Student: The target is the bacterial cytochrome C biogenesis protein CcdA, or possibly one domain of it: MPAHLVVLITAGSVEEGQRIAHSLVEERLAACANTVSPIESVYRWQGQVQHDQEVLLIVKTAASMLERLAARVKQLHSYEVPEIIALPIVAGADDYLQWIDEQTGPSPEAGVRIAVE

The starting binder is a nanobody: EVQLVESGGGLVQPGGSLRLSCAASGFTISFAIMGWFRQAPGQEREFVAAILTAVGYADYSDSAEGRFTISRDNAKNTVYLQMNSLKPEDTGVYFCARIEYDDSGREYIVWGQGTQVTVSS

The two are predicted to dock like this:
């Protein structure tokens, strides 16, 4: 089972994307959220092909956070059915993957883990 | 109300197969970690399999590896355990589980009621 995930989230505006990103990181549901703006979205809605500018969040987190992360995004998001898609991280730099663990869930106590600062 | 309802247990001869189902209600399994545990009489519950439902990756106990397959249907909010090449030592009550983590990182499991699997000649 992969220990780390990339979660893709689409938001309707920069303000909404920034609010979601800030909350996920502040609440330790994600280690990092990158905001890509603008993105061009093409999709079918009510029988018609639509074009919108949106914002893409690229979120890095631990697999154990996913359920709570998704629930929090649904709470914050203006869309009734927000795009929340998880992808496994199959490999990464060891120190970066460890940093994801340190930034998600409860904070490890200083001095009890191998020094990585 | 969160509920996990198992079905598909029964009596089977050694070498046989069973497919267990776990219908979840009160939450969506789509981003959960779901699993199966079993308990033989006089024994503690033991891990069998778990699945990260969002991506479909699964882990198995040593005894289940190669014989059992955990899967899910997120649209039906249901988790499955396909059990092949069953042995008498697989006998027990099989529990569906929702594997959660609290704010302190402690693992919490929400259990179903269980379904009996009996493998005997």
């Amino acid at each position: 089972m992969p220990a780390h995930l990339v979660v893709l989230i689409t938001a309707g505006s920069v303000e909404e994307g920034q609010r979601i990103a800030h909350s996920l990181v502040e609440e330790r549901l994600a280690a990092c959220a990158n905001t890509v703006s603008p993105i061009e979205s093409v999709y079918r809605w009510q029988g018609q092909v639509q074009h919108d500018q949106e914002v893409l969040l690229i979120v890095k987190t631990a697999a154990s956070m996913l359920e709570r992360l998704a629930a929090r995004v649904k709470q914050l998001h203006s869309y009734e059915v927000p795009e929340i898609i998880a992808l496994p991280i199959v490999a990464g730099a060891d120190d970066y993957l460890q940093w994801i663990d340190e930034q998600t869930g409860p904070s490890p106590e200083a001095g009890v883990r191998i020094a990585v600062e | 109300e969160v509920q996990l309802v198992e079905s598909g247990g029964g009596l089977v001869q050694p070498g046989g197969s069973l497919r267990l189902s776990c219908a979840a209600s009160g939450f969506t399994i789509s981003f959960a970690i779901m699993g199966w545990f079993r308990q033989a009489p006089g024994q503690e519950r033991e891990f069998v399999a778990a699945i990260l439902t969002a991506v479909g990756y699964a882990d198995y106990s040593d005894s289940a590896e190669g014989r059992f397959t955990i899967s899910r249907d997120n649209a039906k909010n249901t988790v499955y355990l396909q059990m092949n090449s069953l042995k008498p030592e697989d006998t027990g009550v099989y529990f569906c589980a929702r594997i959660e983590y609290d704010d302190s990182g402690r693992e919490y499991i929400v259990w179903g009621q269980g379904t009996q699997v009996t493998v005997s000649s």

Where does it sit on the target?

Tutor: All structures and binding outcomes here are computed rather than measured, and residues are numbered sequentially along each chain, without an antibody scheme. The site spans the target's N-terminus, a helix and neighbouring strands. In the binder's CDR1, Phe31 rests against target Leu66, Ala70 and Ile84. In CDR2, Leu52 meets target Met1 and Leu5, Val55 covers Ala86 and Leu87, Tyr57 lies against Pro2 and Pro88, and Asp59 hydrogen-bonds to the Met1 backbone. In CDR3, Tyr101 contacts target Ser64, while Arg98 and Asp103 form salt bridges with target Glu67 and Arg68, respectively.

Student: With that as the reference, is the design with T53V, Y57V, Y108L and I109Y predicted to bind more strongly?

Tutor: Yes, it appears to, and it becomes the reference. Binder Val57 contacts target Met1 and Pro2, where tyrosine reached Pro2 and Pro88, and binder Leu52 also picks up Pro2. The other mutated positions make no lasting contact. CDR2 may fit the N-terminus better, but no single mutation can take the credit.

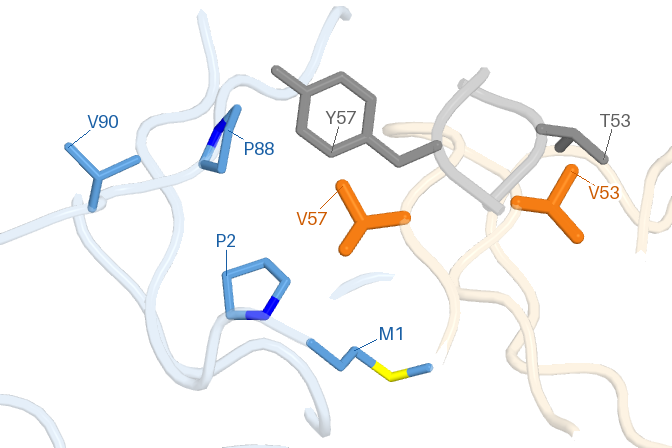
Y57V and T53V near target Met1, Pro2, Pro88 and Val90, with old side chains gray, new ones orange and target residues blue. Here and below, any dashes link polar atoms that lie close in one sampled model; the text follows the consensus of the predictions, so the two can differ.

Student: What would you expect F27R, I33V, E107R and Y109R to do to binding?

Tutor: Probably weaken it, so the reference stays. Binder position 27 grazes target Glu67 either way, Val33 just reaches target Met1, and positions 107 and 109 remain off the interface. These contacts don't explain the decline.

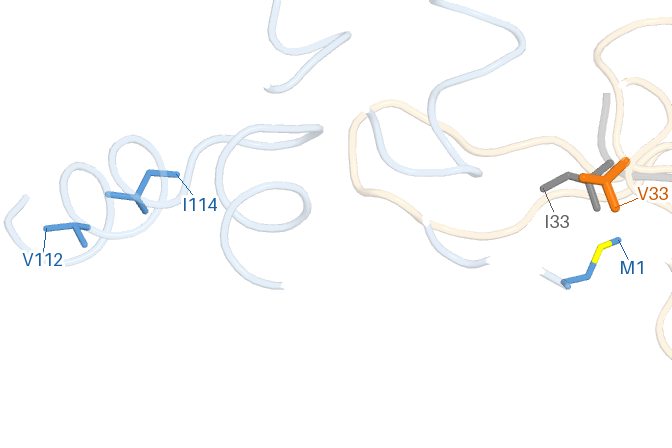
I33V with target Met1, Val112 and Ile114.

Student: How would L52V, V55P, Y101L and E107M change the interaction?

Tutor: They are predicted to weaken it greatly, leaving no reliable binding pose. In the reference, binder Leu52 touches target Met1, Pro2 and Leu5, Val55 spans target Ala86 to Pro88, and Tyr101 meets target Ser64. Shorter side chains may fall short of those surfaces, and proline may distort CDR2.

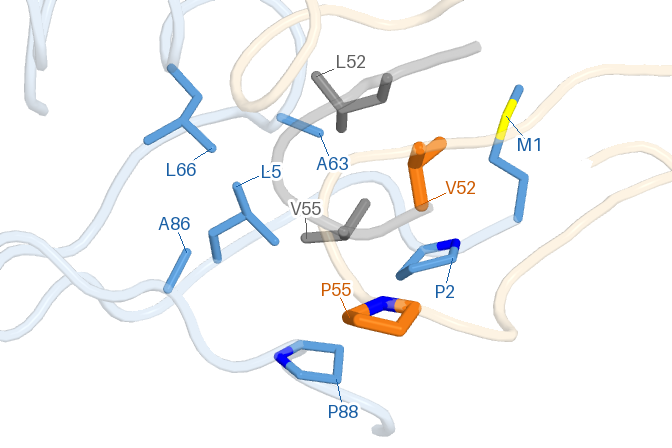
L52V and V55P with target Met1, Pro2, Leu5, Ala86 and Pro88.

Student: Would F31V, A32K, L52W and E107R be a gain or a loss?

Tutor: A large predicted loss, and the binder can't be placed with confidence. Valine probably cannot cover target Leu66, Ala70 and Ile84 as binder Phe31 does, while tryptophan may crowd the N-terminal surface where binder Leu52 fits.

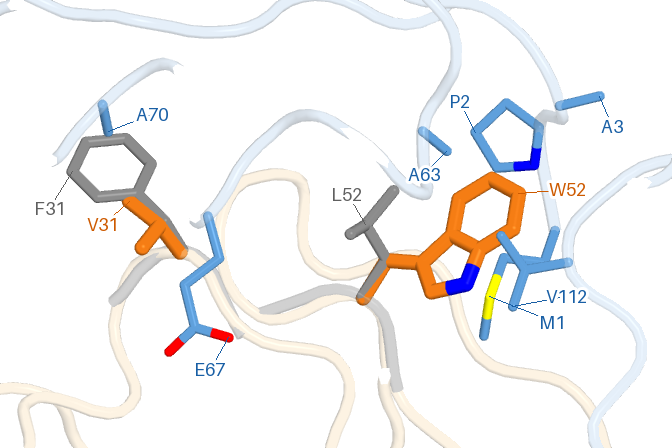
L52W and F31V laid onto the reference pose, near target Met1, Pro2, Ala63, Glu67 and Ala70.

Student: Judge the design with A50M and A54F: does predicted binding drop?

Tutor: Yes, sharply, with no dependable pose. Binder Ala50 only brushes target Met1, and Ala54 brushes target Leu66 and Ala86. Light contact need not mean spare room, and one or both positions may need to stay small.

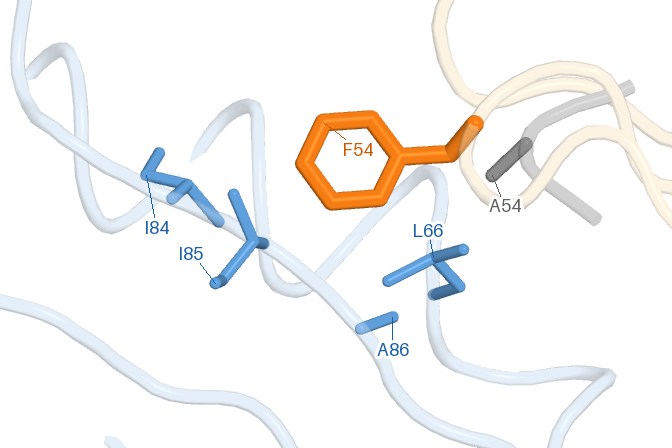
A54F with target Leu66, Ile84, Ile85 and Ala86.

Student: Is the design with A54Y and R98Y predicted to bind more strongly?

Tutor: No, it appears to bind far more weakly, and its placement is uncertain. A ring at binder position 54 may again be too bulky, but tyrosine at 98 also cannot keep arginine's salt bridge to target Glu67. Either could be responsible.

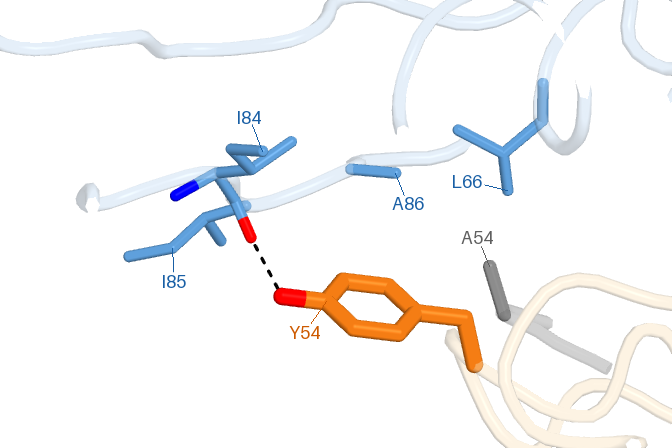
A54Y with target Leu66, Ile84, Ile85 and Ala86.

Student: What do you expect from I33F and G105N, if anything?

Tutor: Probably stronger binding, making this the new reference. Binder Ile33 has no stable contact, whereas Phe33 reaches target Met1 and Ala63. Binder Gly105 only skims target Pro106, while Asn105 rests on it and hydrogen-bonds to target Ser64. Binder Asp102 also gains a backbone hydrogen bond to target Arg68. A ring against nonpolar side chains and an amide beside a hydroxyl could both help.

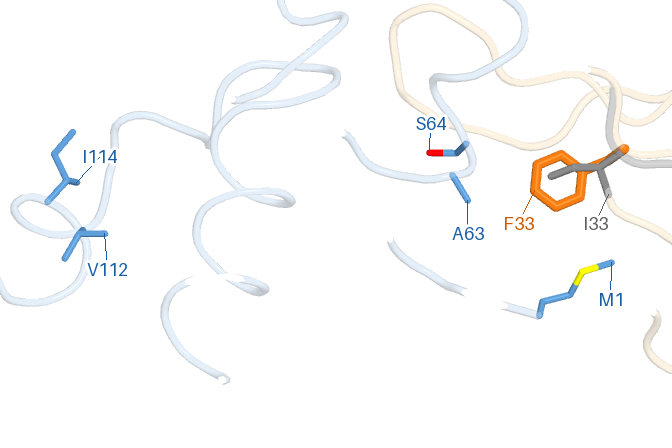
I33F with target Met1, Ala63, Ser64, Val112 and Ile114.

Student: How would V57Y and S104A change the interaction?

Tutor: The prediction is that they likely wouldn't, so neither is kept. Binder Val57 touches target Pro2 in this reference, and tyrosine adds Met1 and Pro88. Binder position 104 grazes target Pro106 either way. More contact doesn't automatically make a better design.

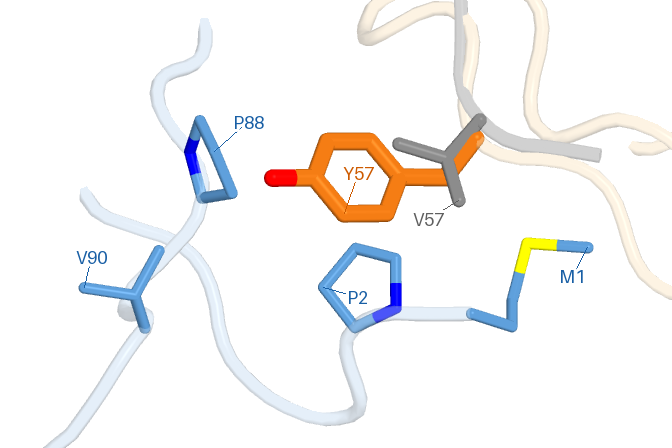
V57Y with target Met1, Pro2, Pro88 and Val90.

Student: Would G56N and E100L be a gain or a loss?

Tutor: A predicted gain, and both join the reference. Binder position 56 stays off the target, while position 100 goes from no regular contact to brushing target Glu67. Removing a negative charge near that glutamate may ease repulsion, though the contacts alone explain little.

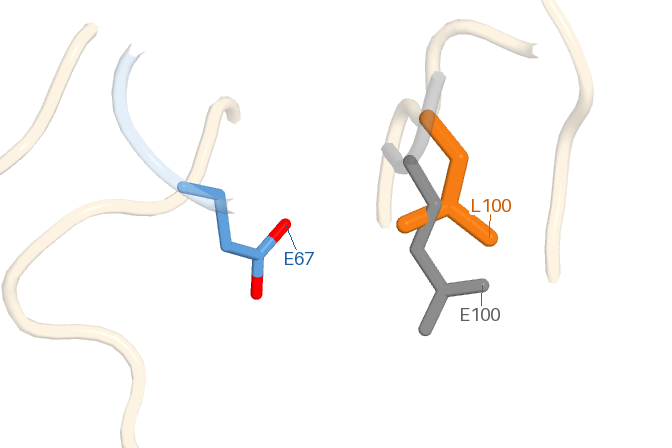
E100L with target Glu67.

Student: Judge Y101H with D102E: does binding drop?

Tutor: Yes, predicted binding drops steeply. Binder His101 keeps tyrosine's contact with target Ser64 and its backbone hydrogen bond to Arg68, but Glu102 loses aspartate's backbone bond to that arginine. Elsewhere, binder Asp103 loses its salt bridge, Asp59 its hydrogen bond, and Phe33 its contact with target Ala63. Even conservative-looking mutations seem able to unsettle the wider interface.

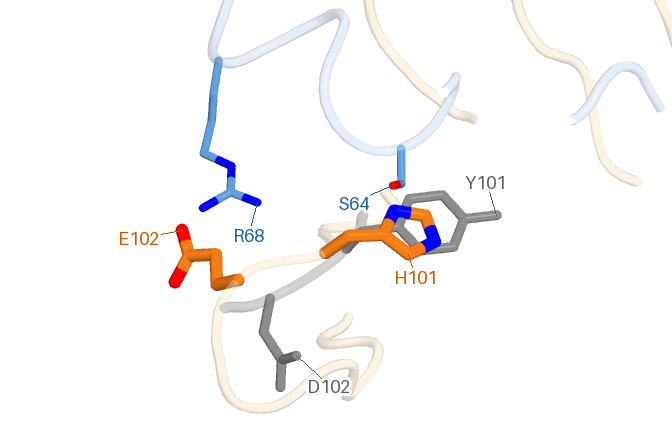
Y101H and D102E with target Ser64 and Arg68.

Student: Is the design with F31P, L100K, Y101H and D103L predicted to bind more strongly?

Tutor: No, far more weakly, with no trustworthy pose. It gives up both the binder's Phe31 ring on the hydrophobic patch and the Asp103 charge that pairs with target Arg68. Those are plausible causes, though the four mutations can't be separated.

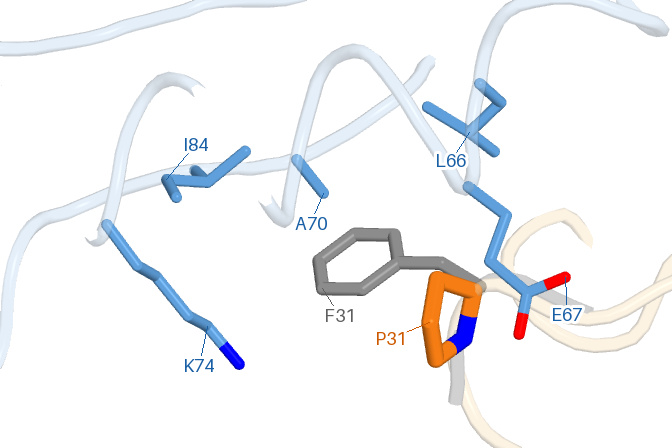
F31P laid onto the reference pose, with target Leu66, Glu67, Ala70, Lys74 and Ile84.

Student: What would you expect T28R, L52F, D103Y and N105F to do?

Tutor: Probably weaken binding a great deal. Binder Phe105 spreads over a patch including target Leu29, Met65 and Pro106, but asparagine's hydrogen bond to Ser64 is gone, and Tyr103 only grazes target Arg68, without a salt bridge. Binder Phe52 trades target Leu5 for Ala63 and Ser64, and Val55 slips off target Ala86 and Leu87. The added aromatic contact apparently cannot repay those losses.

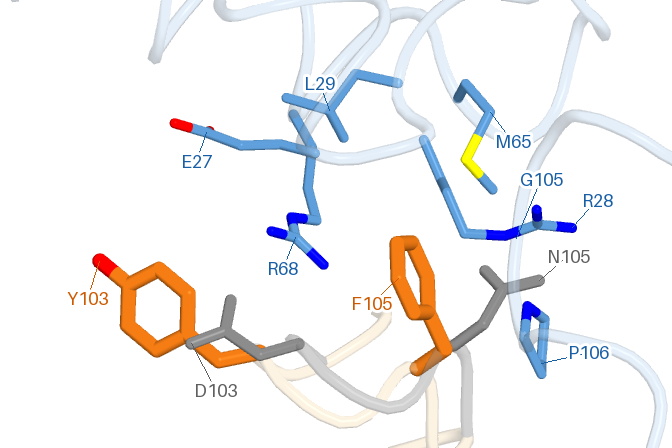
N105F and D103Y, with the old binder laid onto the new pose, near target Arg28, Leu29, Met65, Arg68 and Pro106.

Student: How would V55I, D59G, R98Q and S104G change the interaction?

Tutor: They would be expected to weaken it severely, and no convincing pose emerges. Glycine removes the side chain of binder Asp59, which holds target Met1, and glutamine lacks the charge that pairs with target Glu67. Isoleucine might also crowd the strand beneath binder Val55.

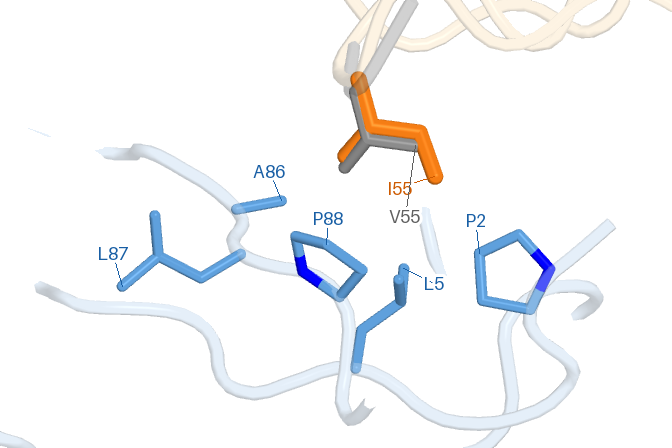
V55I with target Pro2, Leu5, Ala86, Leu87 and Pro88.

Student: Would F33Y and S104D be a gain or a loss?

Tutor: A predicted loss. Binder Tyr33 keeps target Met1 but loses Ala63, and position 104 still skims target Pro106. Target Arg68 loses its bonds to binder Tyr101 and Asp103. The hydroxyl may suit that nonpolar spot poorly, or the extra aspartate may disturb CDR3.

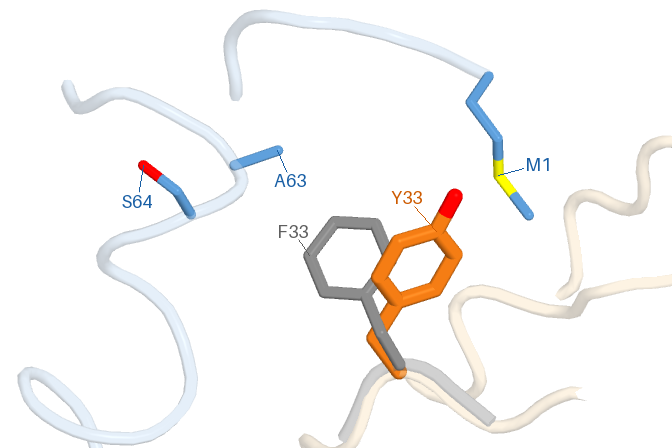
F33Y with target Met1, Ala63 and Ser64.

Student: Judge F31H with L52R: does binding drop?

Tutor: Yes, computed binding falls a long way, with no settled pose. Binder Phe31 and Leu52 both lie on hydrophobic target residues, including Leu66 and Leu5, respectively. Burying polar histidine and charged arginine there is probably costly.

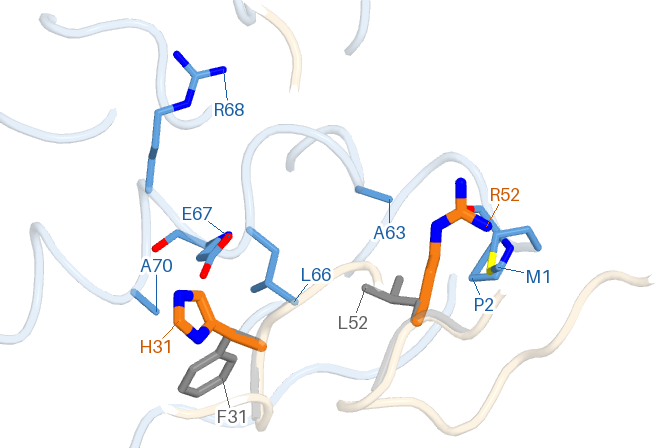
F31H and L52R laid onto the reference pose, near target Met1, Pro2, Ala63, Leu66 and Ala70.

Student: Is the design with L52W and V55T predicted to bind more strongly?

Tutor: No, it appears much weaker and can't be positioned reliably. Tryptophan may be too large for binder Leu52's place against target Met1 and Leu5. Threonine resembles Val55 in shape but would bring a hydroxyl to nonpolar target Pro2, Ala86, Leu87 and Pro88.

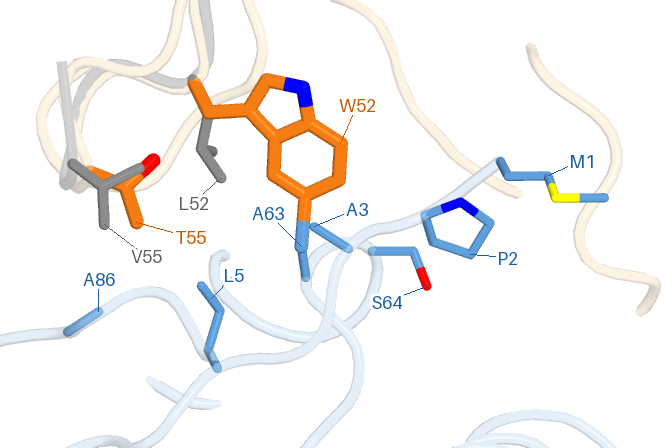
L52W and V55T with target Met1, Pro2, Leu5, Ala63 and Ala86.

Student: Which design comes out best overall?

Tutor: The one carrying T53V, Y57V, Y108L and I109Y, then I33F and G105N, then G56N and E100L. It is predicted to bind far better than the start, with moderate confidence in the modelled interface. Its sequence is: EVQLVESGGGLVQPGGSLRLSCAASGFTISFAFMGWFRQAPGQEREFVAAILVAVNVADYSDSAEGRFTISRDNAKNTVYLQMNSLKPEDTGVYFCARILYDDSNRELYVWGQGTQVTVSS

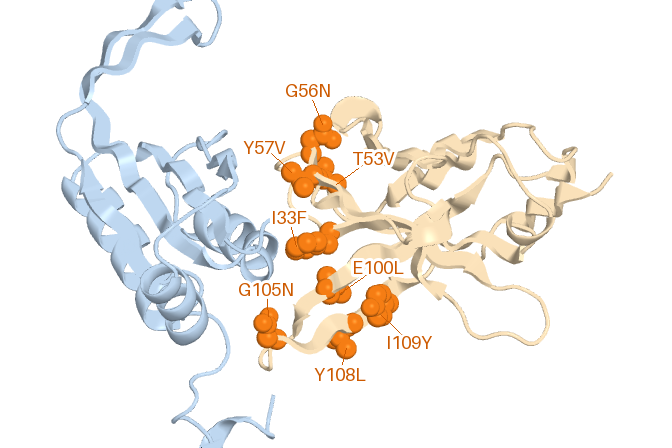
The final complex, with the target pale blue, the binder pale orange and side chains that differ from the start as orange spheres.

Student: What does this target want from a binder?

Tutor: The predictions favor well-fitted hydrophobic side chains: binder Phe31 on target Leu66, Ala70 and Ile84, Phe33 on Met1 and Ala63, Leu52 on Met1 and Leu5, and Val55 on Pro2 and the strand from Ala86 to Pro88. Around these they favor matched polar partners: binder Arg98 for target Glu67, Asp103 for Arg68, Asp59 for the Met1 backbone and Asn105 for Ser64. Binder Tyr101 and Asp102 add backbone hydrogen bonds to target Arg68, while binder position 57 appears to accept valine or tyrosine.

Because the mutations come in groups, each preference is an inference. Within that limit, the predictions argue against bulk at binder position 54, resizing Leu52, adding polarity at the hydrophobic contacts, and trading a salt bridge for extra aromatic surface.